The target is a response regulator from Bacteroidota, possibly a single domain of it.

Target sequence: MNYNGPVIVIEDDADDQEILEEVFIKLDYKNEIIFFSDGEEALKYLNRSDISPFLILSDINMPRLDGFALRNKIKTDAALQVKCIPYLFFSTASTQKAVIEAYSLSVQGFFLKQESMSELEKTISVIMEYWKRCVAPNSF

Starting minibinder sequence: SRLEREIAALERQLAAIQEEGRRLAEAVKANGGEMTPAMKREMGSILERYFNVLMEKYEKRIKLYELLN

This is the structural model for those sequences.
Amino acid sequence: MNYNGPVIVIEDDADDQEILEEVFIKLDYKNEIIFFSDGEEALKYLNRSDISPFLILSDINMPRLDGFALRNKIKTDAALQVKCIPYLFFSTASTQKAVIEAYSLSVQGFFLKQESMSELEKTISVIMEYWKRCVAPNSF
Amino acid sequence: SRLEREIAALERQLAAIQEEGRRLAEAVKANGGEMTPAMKREMGSILERYFNVLMEKYEKRIKLYELLN
Repeated sequence: MNYNGPVIVIEDDADDQEILEEVFIKLDYKNEIIFFSDGEEALKYLNRSDISPFLILSDINMPRLDGFALRNKIKTDAALQVKCIPYLFFSTASTQKAVIEAYSLSVQGFFLKQESMSELEKTISVIMEYWKRCVAPNSF
Repeated sequence: SRLEREIAALERQLAAIQEEGRRLAEAVKANGGEMTPAMKREMGSILERYFNVLMEKYEKRIKLYELLN
């Protein structure tokens, strides 16, 4: 796991991208935050980049290649699986059907976009702090 | 330790909630892919409980790490 690698945010709503960017700035994490509005563009980056991302935060409802389809492509790609990038869904409650399917794909987390800025900051902080500390002593 | 036992209990809760979600997905498929109002309420409950338990697990693991350092 690349603890200093970029956080990949896949979100097609520009206002939500801006809000998330503001949250990351306020929390002052050193990780680069890379936004994609299109799951296919995110997949191209993941396949062509030498850098191992720290984690992926993905919305489910996106045009062309939704977050569920993207997770499945990453799950079945041997080259991407070796990078061991945590894939977390970060979505609204209105995506209930997609949440059911996410549970069948063994996702590493599903988080709700909070309505208030302070709760969103807390959710992002908890995600970042958890994965920064997620080192198993016996992982070797 | 107490935190480790609490985290293990939360992990069991997450697994149980995930199983509820899986059963609901099968019920939706059996209903031709249509969610009834009751199924929608059940999914809302599953989603909210999963989020709350997962957040609690994350917070306790962060606390456990801080105690060990």

All structures and effects on binding described here are computed, and none has been tested by experiment.

## Variant 1: Tyr58→Leu

The Tyr58→Leu variant is compared with the starting binder, our first reference, and its binding is predicted to be worse. On the binder's second helix, Tyr58 rests against target Phe111, Val126, Ile127 and Tyr130 and hydrogen-bonds to Trp131. The variant cannot be placed reliably on the target, plausibly because leucine fills less space and has no hydroxyl.

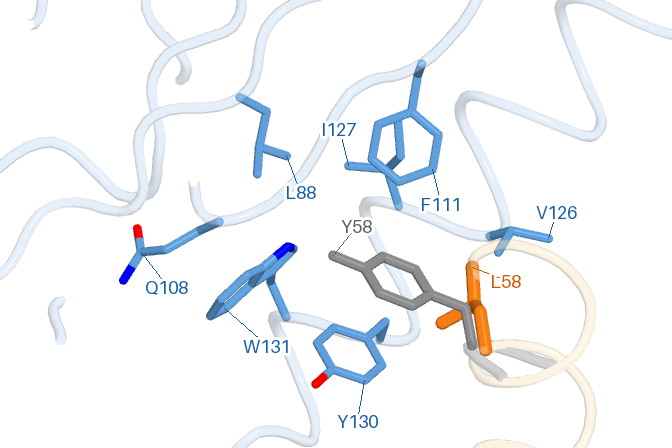
Tyr58→Leu overlaid on the reference pose, with the old side chain gray, the new one orange, and target residues including Phe111, Tyr130 and Trp131 blue. Only one of the repeated predictions is pictured each time, with dashes for its possible hydrogen bonds; the text goes by what most predictions agree on, which may be fewer bonds.

## Variant 2: Gly21→Tyr

Gly21→Tyr gives a worse predicted binder. Gly21, on the first helix, only grazes target Ile100 and Tyr103, and with tyrosine no dependable binding geometry emerges. A glycine at an interface can look like a gap to fill, but there may be too little room for a ring.

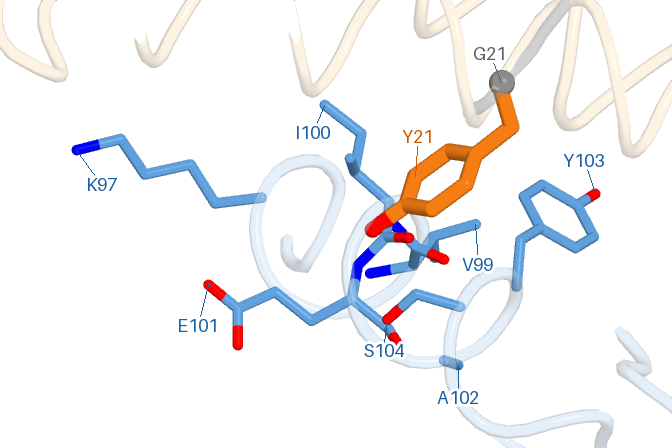
Gly21→Tyr overlaid on the reference pose, near target Ile100 and Tyr103.

## Variant 3: Tyr50→Ile

Set against the reference, Tyr50→Ile is predicted to bind more weakly. Tyr50, on the second helix, lies against target Tyr103 and Phe110, whereas the variant's placement is uncertain. A short, branched side chain probably cannot replace the broad surface that tyrosine offers these aromatic neighbors.

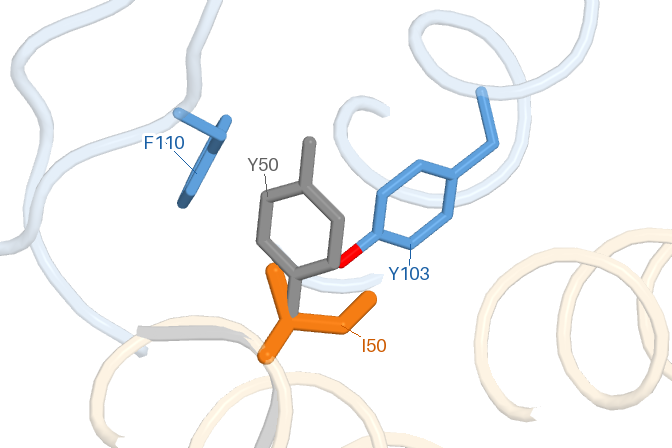
Tyr50→Ile overlaid on the reference pose, with target Tyr103 and Phe110.

## Variant 4: Glu66→Asp

Here Glu66→Asp is examined, and predicted binding is greatly enhanced. Near the end of the second helix, both acids form a salt bridge with target Arg133, so the contacts alone do not explain the gain. Aspartate is one methylene shorter and may give up less flexibility on pairing. This variant becomes the reference.

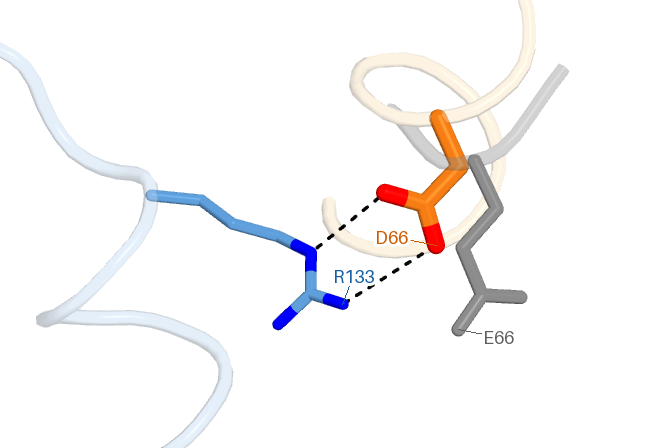
Glu66→Asp beside target Arg133.

## Variant 5: Ile46→Tyr

If Ile46→Tyr is made, binding is expected to be much poorer. Ile46, on the second helix, just brushes target Tyr103. Tyrosine could in principle stack with that ring, but the variant yields no convincing complex, suggesting that the extra bulk is hard to accommodate.

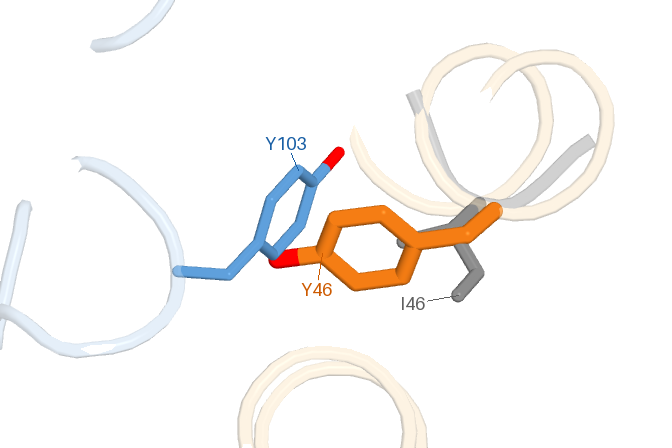
Ile46→Tyr beside target Tyr103.

## Variant 6: Tyr65→Gln

Tyr65→Gln is weighed against the reference, and its computed binding is far worse. Tyr65, late in the second helix, lies against target Arg133; with glutamine, the binder's position is unresolved. Aromatic rings pair well with arginine's flat, charged end, an interaction that an amide probably cannot match.

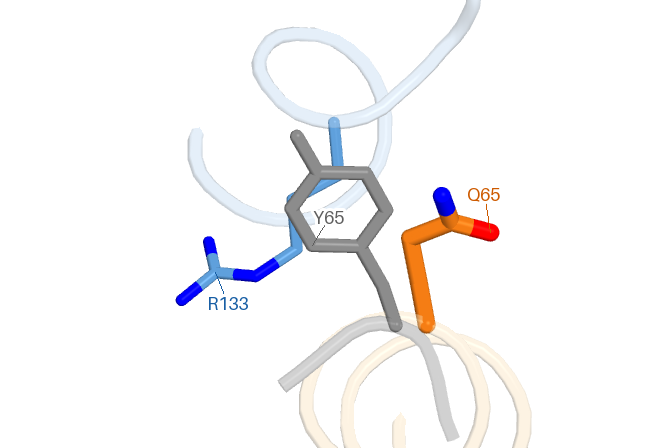
Tyr65→Gln with target Arg133.

## Variant 7: Met43→Phe

Met43→Phe makes a much worse binder in the prediction. Met43, early in the second helix, touches target Val99 and Ile100, while the variant has no reliable bound arrangement. Both side chains are hydrophobic, so shape is the likelier problem: methionine can bend where a rigid ring cannot.

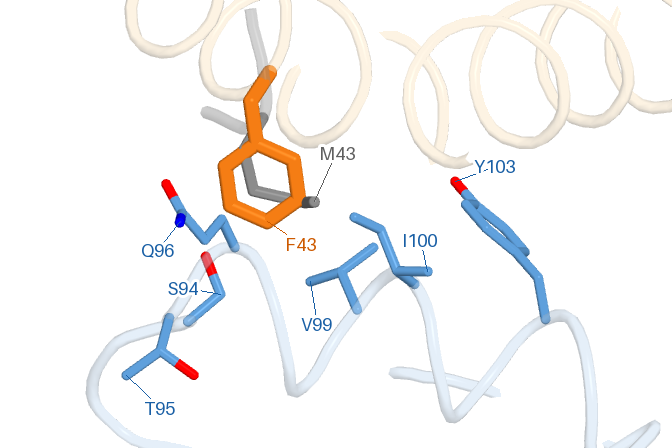
Met43→Phe near target Gln96, Val99 and Ile100.

## Variant 8: Arg61→Asp

Compared with the reference, Arg61→Asp is predicted to bind more tightly. This second-helix position contacts target Tyr130 before and after, with no new partner to account for the improvement. Shortening the side chain may help, as may removing positive charge from the vicinity of target Arg133. The mutation is carried forward with Asp66.

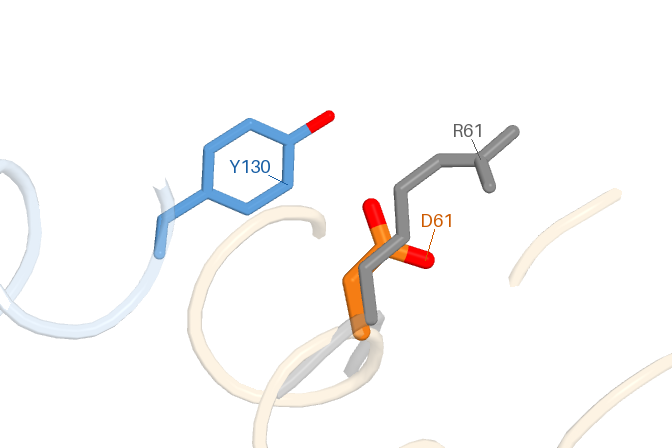
Arg61→Asp beside target Tyr130.

## Variant 9: Phe51→His

Next, Phe51→His is examined, and modeled binding is enhanced. Midway along the second helix, Phe51 contacts target Phe111, Leu112, Gln114 and Thr123. Histidine loses the threonine contact but stays against target Phe111 and Leu112, adding hydrogen bonds to the Leu112 backbone and to Gln114. A ring with polar nitrogens seems to suit this partly polar patch, and His51 joins the reference.

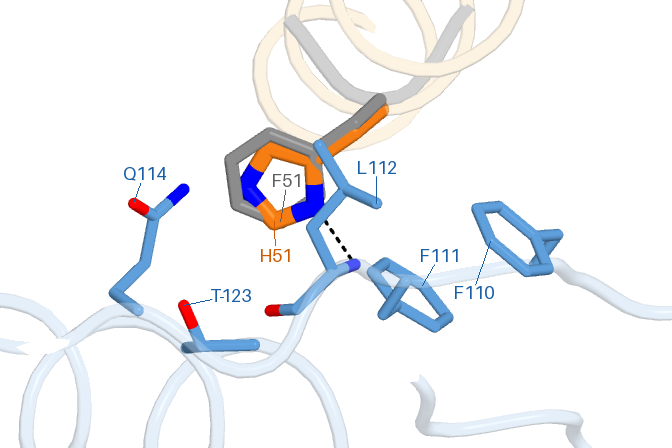
Phe51→His among target Phe111, Leu112, Gln114 and Thr123.

## Variant 10: Ile62→Glu

If Ile62→Glu is introduced, binding is expected to be far poorer. Ile62, on the second helix, nestles against target Glu129, Tyr130 and Arg133, and glutamate loses the Tyr130 contact. It also brings negative charge beside target Glu129. Despite the charged neighbors, this site appears to reward hydrophobic packing.

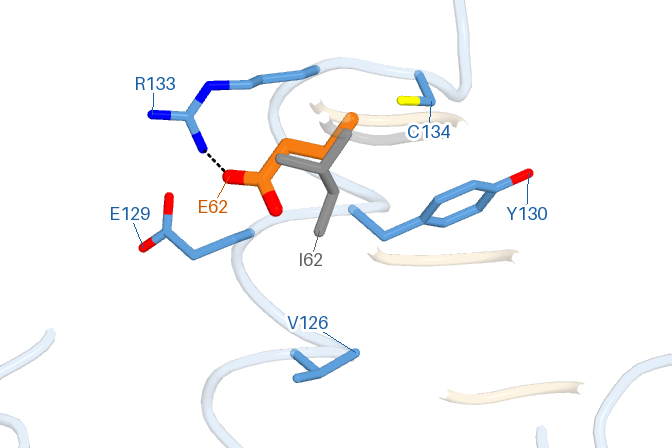
Ile62→Glu among target Glu129, Tyr130 and Arg133.

## Variant 11: Asp61→Ser

Asp61→Ser is assessed against the reference, and its predicted binding is better. Serine keeps aspartate's contact with target Tyr130, and elsewhere binder His51 now reaches target Thr123. Negative charge is thus unnecessary at position 61, and the progression from arginine to aspartate to serine suggests a preference for small size. Ser61 enters the reference alongside His51 and Asp66.

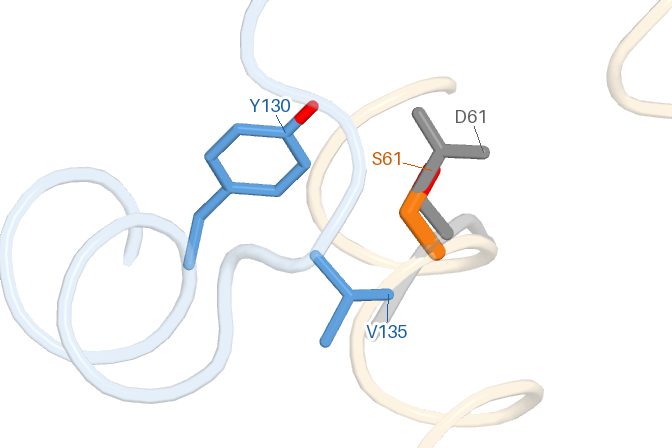
Asp61→Ser with target Tyr130 and Val135.

## Variant 12: Lys57→Ile

Lys57→Ile yields a far worse predicted binder. Lys57, on the second helix, only skims target Ser139, and isoleucine finds no consistent partner. Elsewhere, binder His51 loses its packing against target Thr123, as does binder Tyr58 against target Trp131. The cost may therefore be indirect, with a branched side chain disturbing how the helix sits.

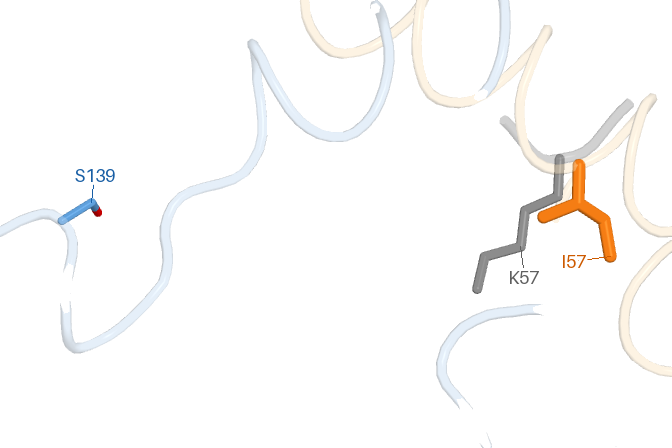
Lys57→Ile near target Ser139.

## Variant 13: Met43→Ala

Side by side, Met43→Ala and the reference are predicted to bind about equally. In the current reference Met43 touches target Ala98; alanine touches target Val99 instead, and binder Leu47 loses target Ala93. Together with the phenylalanine result, this suggests that position 43 tolerates trimming better than added bulk. The reference keeps methionine.

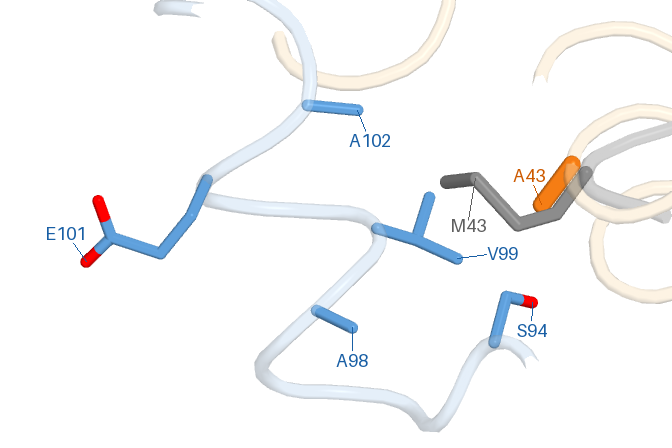
Met43→Ala near target Ala98 and Val99.

## Variant 14: Glu48→Phe

Here the mutation is Glu48→Phe, and computed binding is sharply diminished. Glu48, on the second helix, leans on target Leu112, which phenylalanine hardly reaches. The binder shifts, its Tyr50 gaining target Tyr103 while its His51 loses target Thr123. A hydrophobic neighbor is apparently not enough to make an aromatic ring fit.

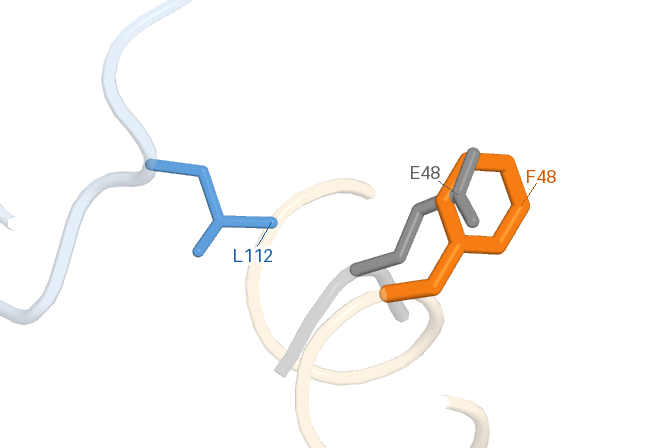
Glu48→Phe beside target Leu112.

## Variant 15: Met35→Ile

If Met35→Ile is made, binding is expected to be poorer. From the loop between the binder's helices, Met35 contacts target Thr95 and Ala98, whereas isoleucine meets target Gln96 and Ile100. The binder moves, bringing its Met43 against target Ile100 and parting its His51 from target Thr123. Branching in the loop may favor a less suitable overall fit.

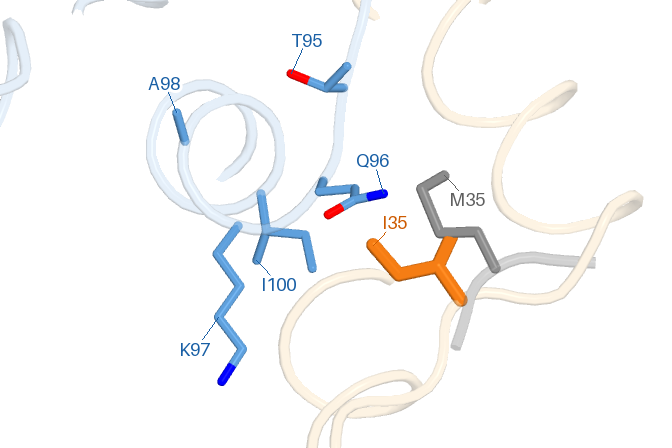
Met35→Ile among target Thr95, Gln96, Ala98 and Ile100.

## Variant 16: Arg22→Phe

Arg22→Phe is compared with the reference, and its predicted binding is roughly equivalent. On the first helix, phenylalanine turns arginine's glancing contact with target Tyr103 into fuller packing, but binder His51 loses target Thr123. The two effects may offset each other, and the mutation is not kept.

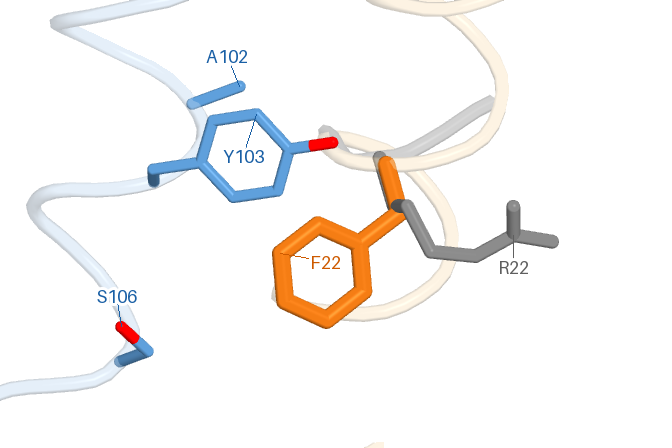
Arg22→Phe near target Ala102, Tyr103 and Ser106.

## What the predictions favor

The best design overall is variant 11, which carries Phe51→His/Arg61→Ser/Glu66→Asp. It is predicted to bind far better than the starting binder, and its interface is modeled with confidence.

Final sequence: SRLEREIAALERQLAAIQEEGRRLAEAVKANGGEMTPAMKREMGSILERYHNVLMEKYEKSIKLYDLLN

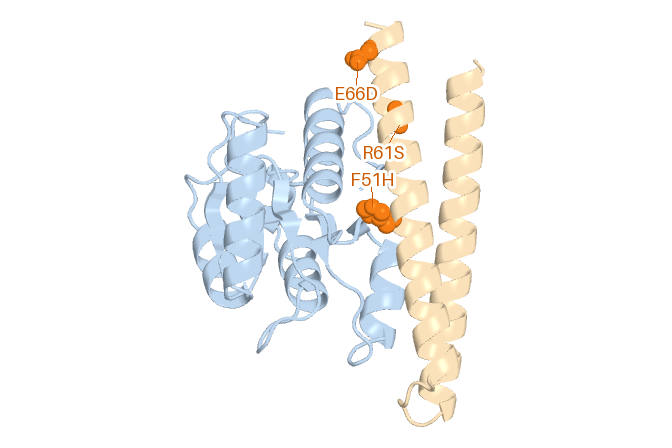
The final complex, with the target pale blue, the binder pale orange, and the mutated side chains His51, Ser61 and Asp66 as orange spheres.

The binder's second helix carries most of the modeled interface. The predictions favor aromatic residues at binder positions 50, 58 and 65, where tyrosines meet target Phe110, the patch around Phe111 and Trp131, and Arg133, respectively. They also prefer hydrophobic isoleucine to glutamate at position 62. Binder Leu47, Leu54 and Met55 extend the nonpolar face, and binder Glu59 pairs with target Lys122, although no variant tests these four.

Around this core, the preferred changes are modest: a ring that can hydrogen-bond at binder position 51, a small polar residue at 61, and a short acid at 66 that keeps the salt bridge to target Arg133.

The predictions argue against aromatic bulk at binder positions 21, 43, 46 and 48, and against isoleucine in place of the flexible side chains at 35 and 57. Alanine at 43 and phenylalanine at 22 are tolerated without clear benefit. For this target, predicted binding gains most from preserving the central packing and adjusting the size and polarity of side chains already in contact.